The target was a histidine kinase from a Planctomycetota bacterium, possibly a single domain of it.

Target sequence: MIRVSHIIANRARPFILDATMSIAEASRFLRKHHVGGAPVTADGRLVGFCSERDIVYRLVGDGRDPDKTVVAEIMSTNVITASPGETALECEDKMREAHVRHLPILEDGEVVACISLRNVLKSELAEYKLEVDCLTDYIRGA

Starting minibinder sequence: HLPKSVQRAIRRINRDARADDAIMAKPERLRQLQKLFGGPEGLPAMLEFARIVGEIDQIFDDVDAANAADAQ

Predicted complex (target, then binder):
């Protein structure tokens, strides 16, 4: 049973966008930090999530000016979150049901991390590979 | 038309989404197989478990390699 706290154990503070940031600034931020999206705050409160997908389809697809469009105008506002105590399975289910690929992690009302579906699946894979090693030893012994 | 950097982003986003979709159901299948390990179907279940784990590992390796090549 893998928990979110395990997935985020060695992470620095999360990369967060401000809702008033221009898309040009947000795009540079996402590229600089090598993330596919980031939580969005306004007045210190989580208000949305902005992904590379949002930028590609909502800004570029509609021909908007990245210098004149702010994150709040294209971000997703139905933000599904998780806590450090939740399991990878619970997070996987949340992302599947809500059709999202990222979950901001909240602890005591603050965003403490953000995990991706890829992070969750890779963590599960690491555990499964340990299980295969044990099975390989068992099969060879039988 | 779309800049090359945007085209690369679209390819990466779609490639990642397809890989995630291909893997998404497999963790539940793996857990179901684990329930069989102690029973009469135990050995076939263990072999199938190992096979599926190898498939997942290969899918991630393939998508990571394709994303790295596209970024160059």
């Amino acid at each position: 049973m893998i928990r979110v706290s395990h997935i985020i154990a060695n992470r620095a503070r999360p990369f967060i966008l401000d809702a008033t940031m221009s898309i040009a600034e947000a795009s540079r931020f996402l590229r600089k930090h090598h993330v596919g999206g980031a939580p969005v705050t306004a007045d210190g409160r989580l208000v949305g999530f902005c992904s590379e997908r949002d930028i590609v389809y909502r800004l570029v697809g509609d021909g908007r000016d990245p210098d004149k469009t702010v994150v709040a105008e294209i971000m997703s506002t139905n933000v599904i979150t998780a806590s450090p105590g939740e399991t990878a399975l619970e997070c996987e289910d949340k992302m599947r049901e809500a059709h999202v690929r990222h979950l901001p992690i909240l602890e005591d009302g603050e965003v403490v991390a953000c995990i991706s579906l890829r992070n969750v699946l890779k963590s599960e894979l690491a555990e499964y590979k340990l299980e295969v090693d044990c099975l390989t030893d068992y099969i060879r012994g039988a | 038309h779309l800049p090359k950097s945007v085209q690369r982003a679209i390819r990466r986003i779609n490639r990642d989404a397809r890989a995630d979709d291909a893997i998404m159901a497999k963790p539940e299948r793996l857990r179901q197989l684990q329930k069989l390990f102690g029973g009469p179907e135990g050995l076939p279940a263990m072999l199938e478990f190992a096979r599926i784990v190898g498939e997942i590992d290969q899918i991630f390796d393939d998508v990571d390699a394709a994303n790295a090549a596209d970024a160059q």

All structures and binding effects described here were predicted by computation, and none was measured.

The first variant changed methionine 24 to glutamine in the first helix of the starting design, which served as the current lead. Met24 had packed against the target's Glu92, Arg96 and Leu117. The substitution was predicted to diminish binding sharply and was dropped. Of those partners, Gln24 kept only Arg96. Elsewhere, the binder's Asp20 lost its salt bridge to the target's Arg118, while the binder's Leu2 gained contact with the target's Val60. A polar amide was probably a poor replacement for a greasy side chain lying against Leu117.

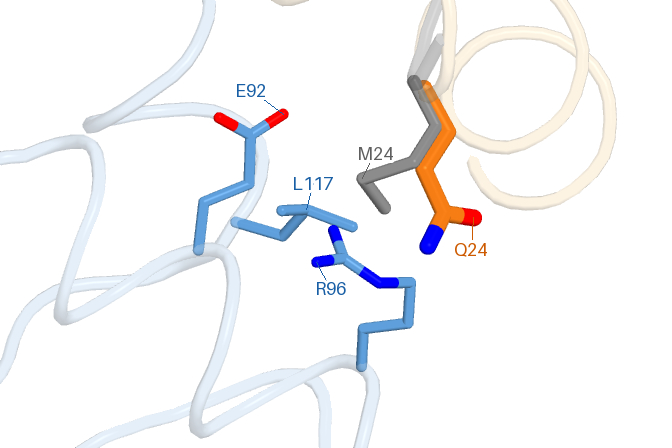
Methionine 24 to glutamine beside the target's Glu92, Arg96 and Leu117, with the old side chain in gray, the new one in orange and target residues in blue. Each close-up shows one of several predicted models, with close polar atoms joined by dashes; the description keeps to bonds found in a majority of the models.

Next came aspartate 16 to glutamine, also in the first helix. Asp16 had formed a salt bridge and a backbone hydrogen bond with the target's Arg118. Predicted binding was essentially unchanged, and the lead was retained. Gln16 made no lasting contact, and the binder's Asp20 again lost its bridge to Arg118, which suggested that these particular charge pairs contributed little.

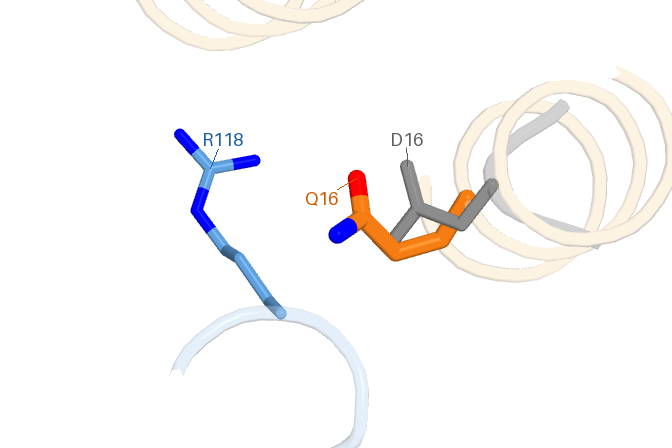
Aspartate 16 to glutamine, with the target's Arg118.

In the second helix, phenylalanine 60 to glutamine replaced a ring that had rested on the target's Arg118, Leu121, Lys122 and Leu125. This was predicted to diminish binding, so Phe60 stayed. Glutamine only grazed the same residues. The leucines and the aliphatic stems of the basic side chains offered a largely nonpolar surface, which the ring likely covered better.

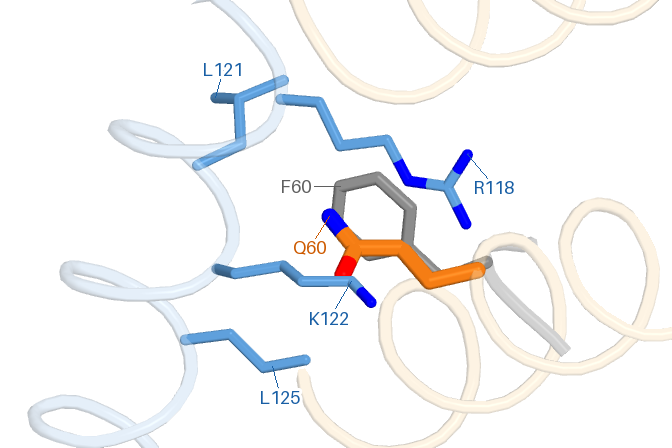
Phenylalanine 60 to glutamine among the target's Arg118, Leu121, Lys122 and Leu125.

Alanine 19 to lysine altered a first-helix residue that had just brushed the target's Arg118. The variant was predicted to diminish binding greatly and was set aside. Lys19 found no stable partner, although the binder's Arg31 gained a salt bridge to the target's Glu92. A long, positive side chain may have been unwelcome near Arg118, but the contacts alone did not explain so large a loss.

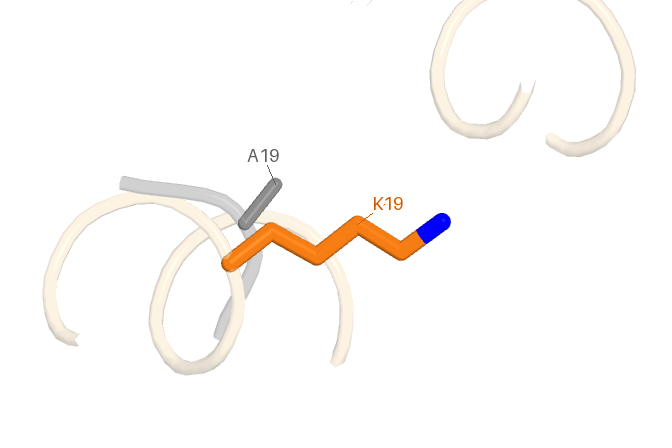
Alanine 19 to lysine, with the old binder superimposed on the new pose and no target residue near enough to draw.

One position along, aspartate 20 to glutamate lengthened an acid that had paired with the target's Arg101 and Arg118 and packed against its Leu117 and Leu121. The change was predicted to boost binding, and this variant became the current lead. Glu20 kept the Arg101 bridge and the leucine contacts while giving up the Arg118 bridge. Its extra methylene may have let the carboxylate meet Arg101 more comfortably while the stem lay over the leucines.

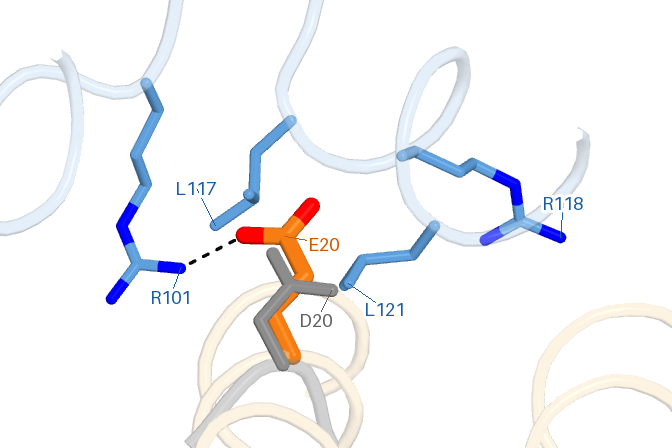
Aspartate 20 to glutamate, with the target's Arg101, Leu117, Arg118 and Leu121.

On that new background, phenylalanine 37 to leucine was tried late in the first helix, where Phe37 had leaned on the target's Leu135. Leucine was predicted to diminish binding and was not adopted. It still touched Leu135, so no partner was lost, but the smaller side chain presumably buried less of that hydrophobic surface.

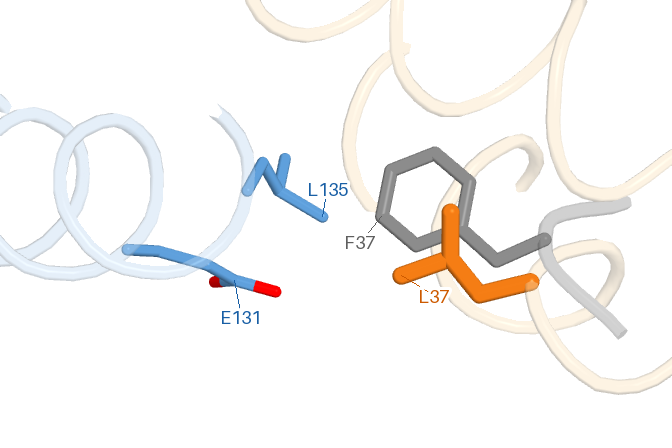
Phenylalanine 37 to leucine near the target's Glu131 and Leu135.

Aspartate 57 to glutamate extended an acid in the second helix. Asp57 had packed against the target's Leu125 and Lys129 and formed a salt bridge with the lysine. The prediction left binding about level, and Asp57 remained. Glu57 reproduced the same interactions, perhaps because the flexible lysine could accommodate an acid of either length.

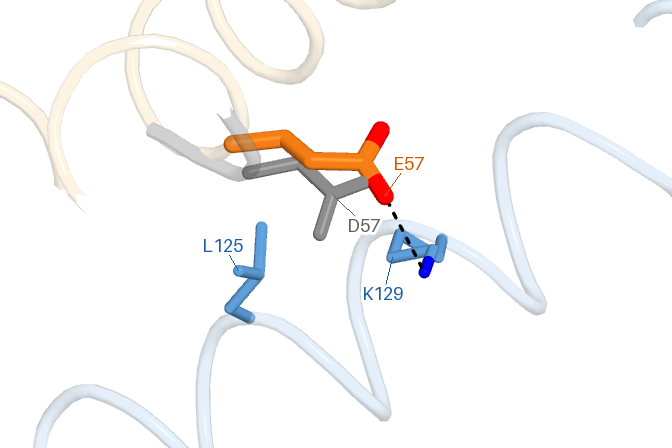
Aspartate 57 to glutamate, with the target's Leu125 and Lys129.

A turn earlier in that helix, valine 53 to phenylalanine replaced a residue nestled against the target's Tyr128, Lys129 and Val132. The ring was predicted to diminish binding severely, and the variant was discarded. Phe53 kept Val132 and reached Leu125 but lost Tyr128 and Lys129. Farther off, the binder's Glu20, Leu43 and Met46 lost contact with the target's Leu121, Ile139 and Tyr138, respectively. New contacts, from the binder's Ile13 to the target's Val56 and from the binder's Arg31 to the target's Glu124, evidently did not compensate. Such scattered changes suggested that the ring was too bulky and shifted the binder on the target helix.

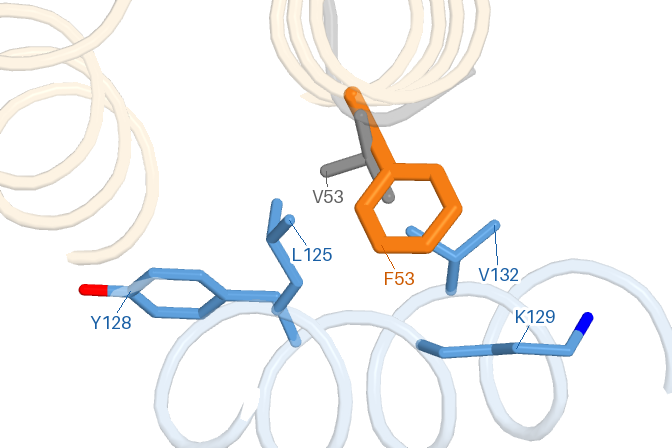
Valine 53 to phenylalanine among the target's Leu125, Tyr128, Lys129 and Val132.

Histidine 1 to glycine removed a side chain from the binder's N-terminal loop, where His1 had made no consistent target contact. Binding was predicted to stay much the same, and the lead stood. Gly1 was likewise free of the target, as expected for a position outside the interface. The binder's Ile13 lost its packing on the target's Arg53 at no apparent cost.

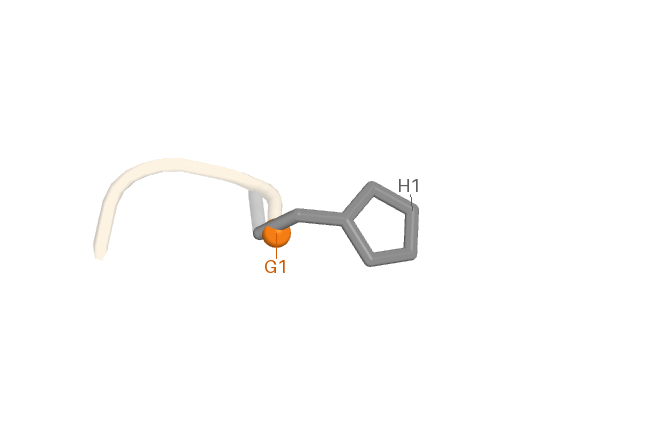
Histidine 1 to glycine, with no target residue close enough to show.

Toward the end of the second helix, aspartate 64 to proline replaced an acid that had formed salt bridges with the target's Arg118 and Lys122. This was predicted to diminish binding by a wide margin and was rejected. Pro64 scarcely reached Arg118, which instead made hydrogen bonds to the backbone of the binder's Phe60 and Val63. The binder's Glu20 also slipped off the target's Leu121, and the binder's Val6 met the target's Val60. Proline both removed the charge and, lacking an amide hydrogen, probably disturbed the helix. This variant could not separate the two effects.

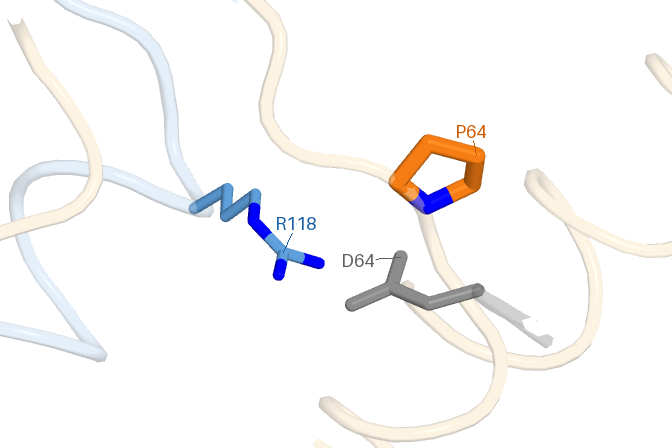
Aspartate 64 to proline beside the target's Arg118, with the old binder superimposed on the new pose.

Within the first helix, proline 27 to leucine changed a residue that had made only glancing contact with the target's Glu92, Glu124 and Tyr128. The substitution was predicted to boost binding strongly, and the variant, carrying both Glu20 and Leu27, became the current lead. Leu27 packed against Glu124 and Tyr128, and the binder's Arg31 gained salt bridges to Glu92 and Glu124. Meanwhile, the binder's Met24 lost contact with the target's Arg96, and the binder's Asp64 lost its bridge to the target's Lys122. Leucine likely filled space that proline had left empty, and it may also have allowed a more regular helix that positioned Arg31 near the target's acids.

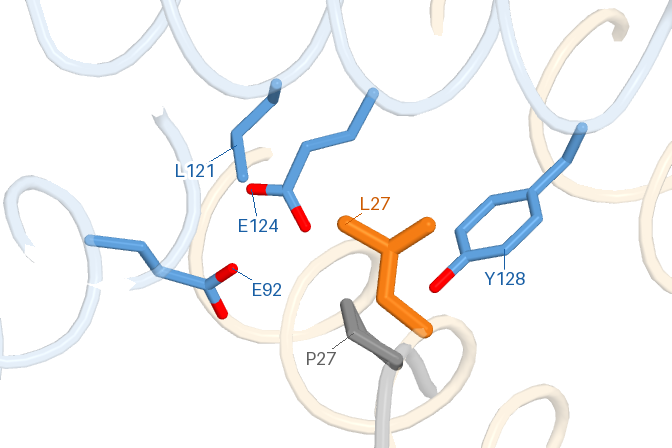
Proline 27 to leucine, with the target's Glu92, Leu121, Glu124 and Tyr128.

Isoleucine 56 to phenylalanine followed in the second helix, where Ile56 had rested on the target's Leu125. The variant was predicted to diminish binding and was not kept. Phe56 still contacted Leu125, but the binder's Phe60, one turn away, lost its packing on the target's Leu121. The added ring may have crowded its neighbor out of position.

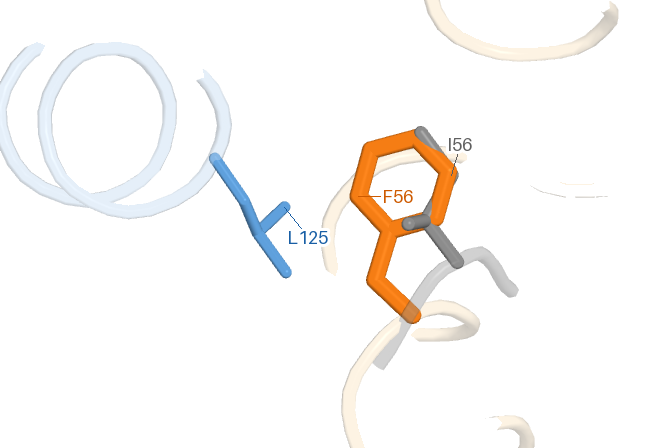
Isoleucine 56 to phenylalanine against the target's Leu125.

Valine 53 to isoleucine returned to the binder position that lay against the target's Tyr128, Lys129 and Val132. It was predicted to make little difference to binding, and Val53 stayed. Ile53 preserved all those contacts and added Leu125. Taken with the phenylalanine result, this suggested room for an extra methylene on a branched side chain, but not for an aromatic ring.

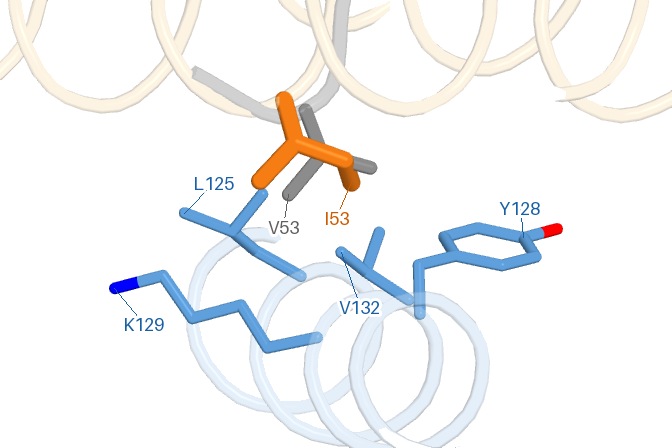
Valine 53 to isoleucine among the target's Leu125, Tyr128, Lys129 and Val132.

Alanine 50 to arginine put a long, charged side chain on the second helix, where alanine had touched the target's Val132. Predicted binding held about steady, so the lead was unchanged. Arg50 kept Val132 and added a hydrogen bond to the target's Thr136. That bond may have offered little more than the same groups could get from water.

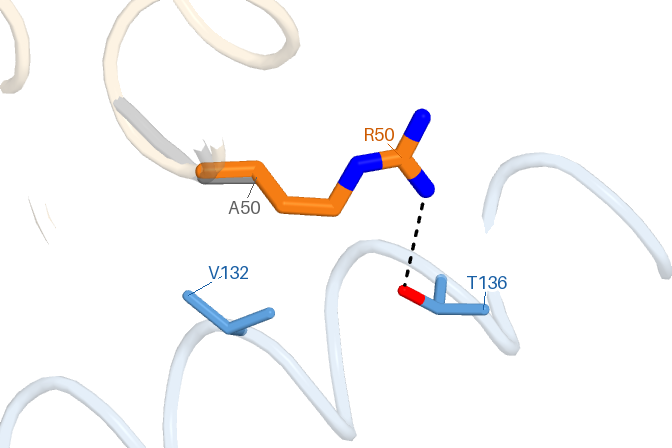
Alanine 50 to arginine, with the target's Val132 and Thr136.

Near the start of the second helix, leucine 43 to methionine replaced a residue packed on the target's Ile139. The predicted effect on binding was neutral, and Leu43 was retained. Met43 made the same contact, suggesting that either nonpolar side chain suited this end of the interface.

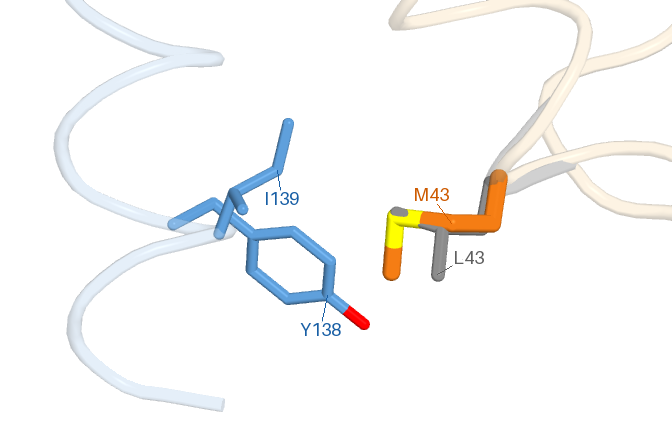
Leucine 43 to methionine near the target's Tyr138 and Ile139.

Leucine 2 to valine shortened a residue in the N-terminal loop that had lightly touched the target's Val60. No real change in binding was predicted, and the substitution was not carried forward. Val2 had no persistent target contact, so the original touch had probably been worth little.

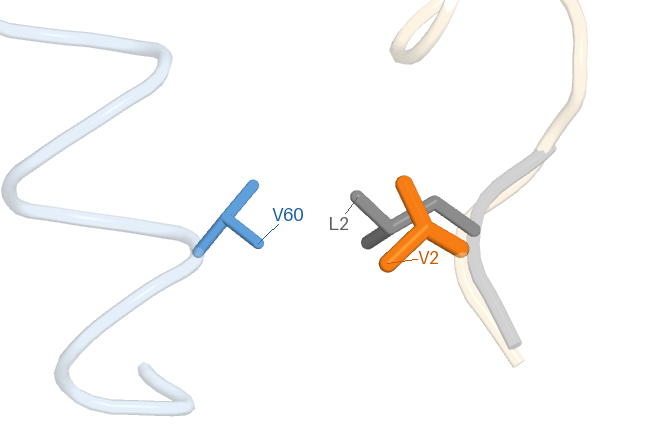
Leucine 2 to valine, with the target's Val60.

Methionine 46 to lysine introduced a charge into the second helix, where Met46 had lain against the target's Leu135 and Tyr138. Binding was predicted to be comparable to that of the current lead, which kept its place. Lys46 held on to Leu135 but lost Tyr138, while the binder's Leu27 gained contact with the target's Leu121. The lysine's aliphatic stem could plausibly stand in for methionine while its charged tip stayed in solvent.

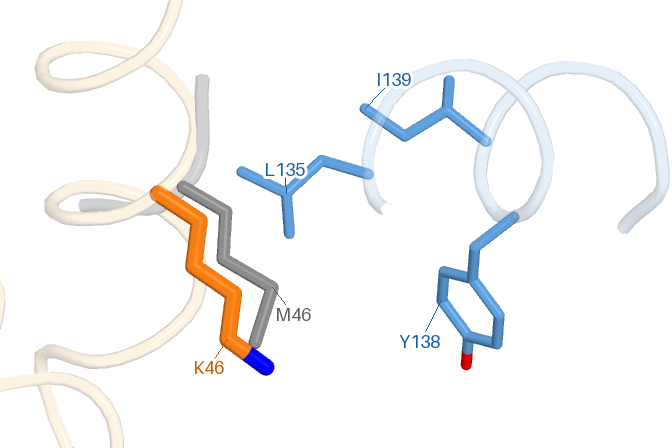
Methionine 46 to lysine near the target's Leu135, Tyr138 and Ile139.

Isoleucine 56 to valine trimmed the binder side chain that had packed on the target's Leu125. This was predicted to leave binding largely unaffected, and Ile56 remained. The binder's new valine still reached Leu125, so the missing carbon appeared dispensable.

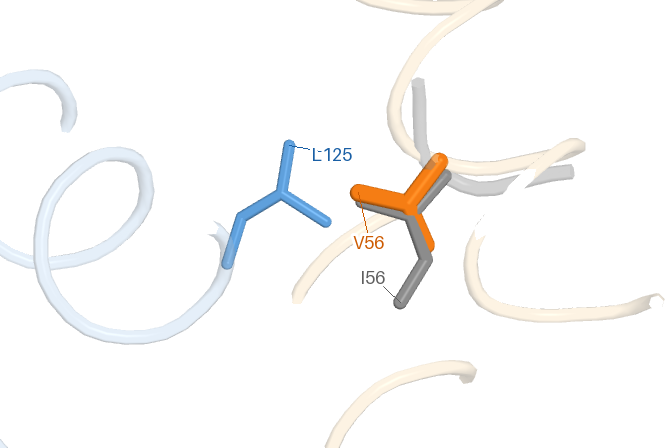
Isoleucine 56 to valine against the target's Leu125.

Isoleucine 56 to alanine cut the same Leu125-facing side chain back to a methyl group. Predicted binding again showed no clear change, and the lead was kept. Ala56 still contacted the target's Leu125. The binder's Ile13 also gained packing on the target's Val56, and the binder's Leu27 on the target's Leu121. Binder position 56 thus seemed to sit close to the target, tolerating smaller side chains better than a larger one.

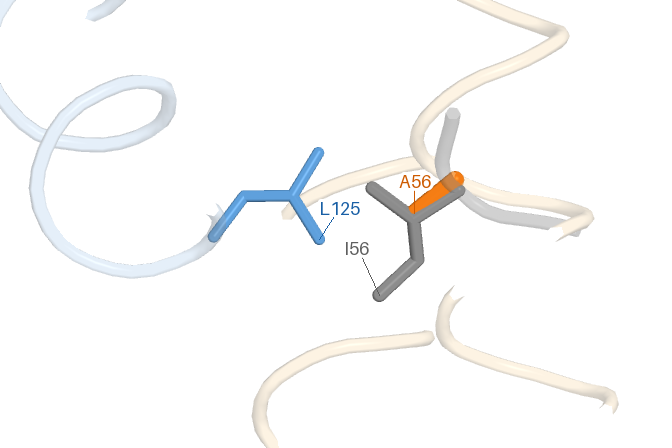
Isoleucine 56 to alanine against the target's Leu125.

The best design overall carried two substitutions, aspartate 20 to glutamate and proline 27 to leucine. Together they were predicted to boost binding greatly over the starting design, and the modelled interface was a confident one.

Final minibinder sequence: HLPKSVQRAIRRINRDARAEDAIMAKLERLRQLQKLFGGPEGLPAMLEFARIVGEIDQIFDDVDAANAADAQ

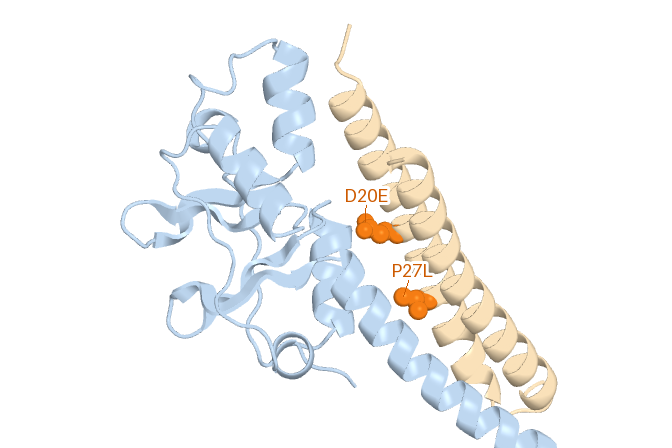
The final complex, with the target in pale blue, the binder in pale orange and the side chains that differ from the start as orange spheres.

Overall, the predictions favored a binder that laid well-fitted nonpolar side chains along the target's helical surface from Leu117 to Ile139. They preferred methionine to glutamine at binder position 24, against the target's Leu117, and leucine to proline at 27, against Glu124 and Tyr128. Phenylalanine was favored at 37, on Leu135, and at 60, over Leu121 and Leu125. Position 53 suited valine or isoleucine, and 56 accepted isoleucine, valine or alanine. The binder's Ile23, Leu30 and Phe49 also packed along this surface but were never varied.

Around that core, the favored design matched the target's charges. The binder's Glu20 and Asp21 paired with Arg101, its Arg31 with Glu92 and Glu124, its Asp57 with Lys129 and its Asp64 with Arg118. Glutamate was preferred to aspartate at 20, whereas either served at 57. The substitutions tried at binder positions 1, 2, 16, 43, 46 and 50 were tolerated, and a polar contact gained or lost did not by itself foretell the result. The predictions argued against glutamine at 24 or 60, leucine at 37, aromatic bulk at 53 or 56, lysine at 19, and proline at the helical positions 27 and 64.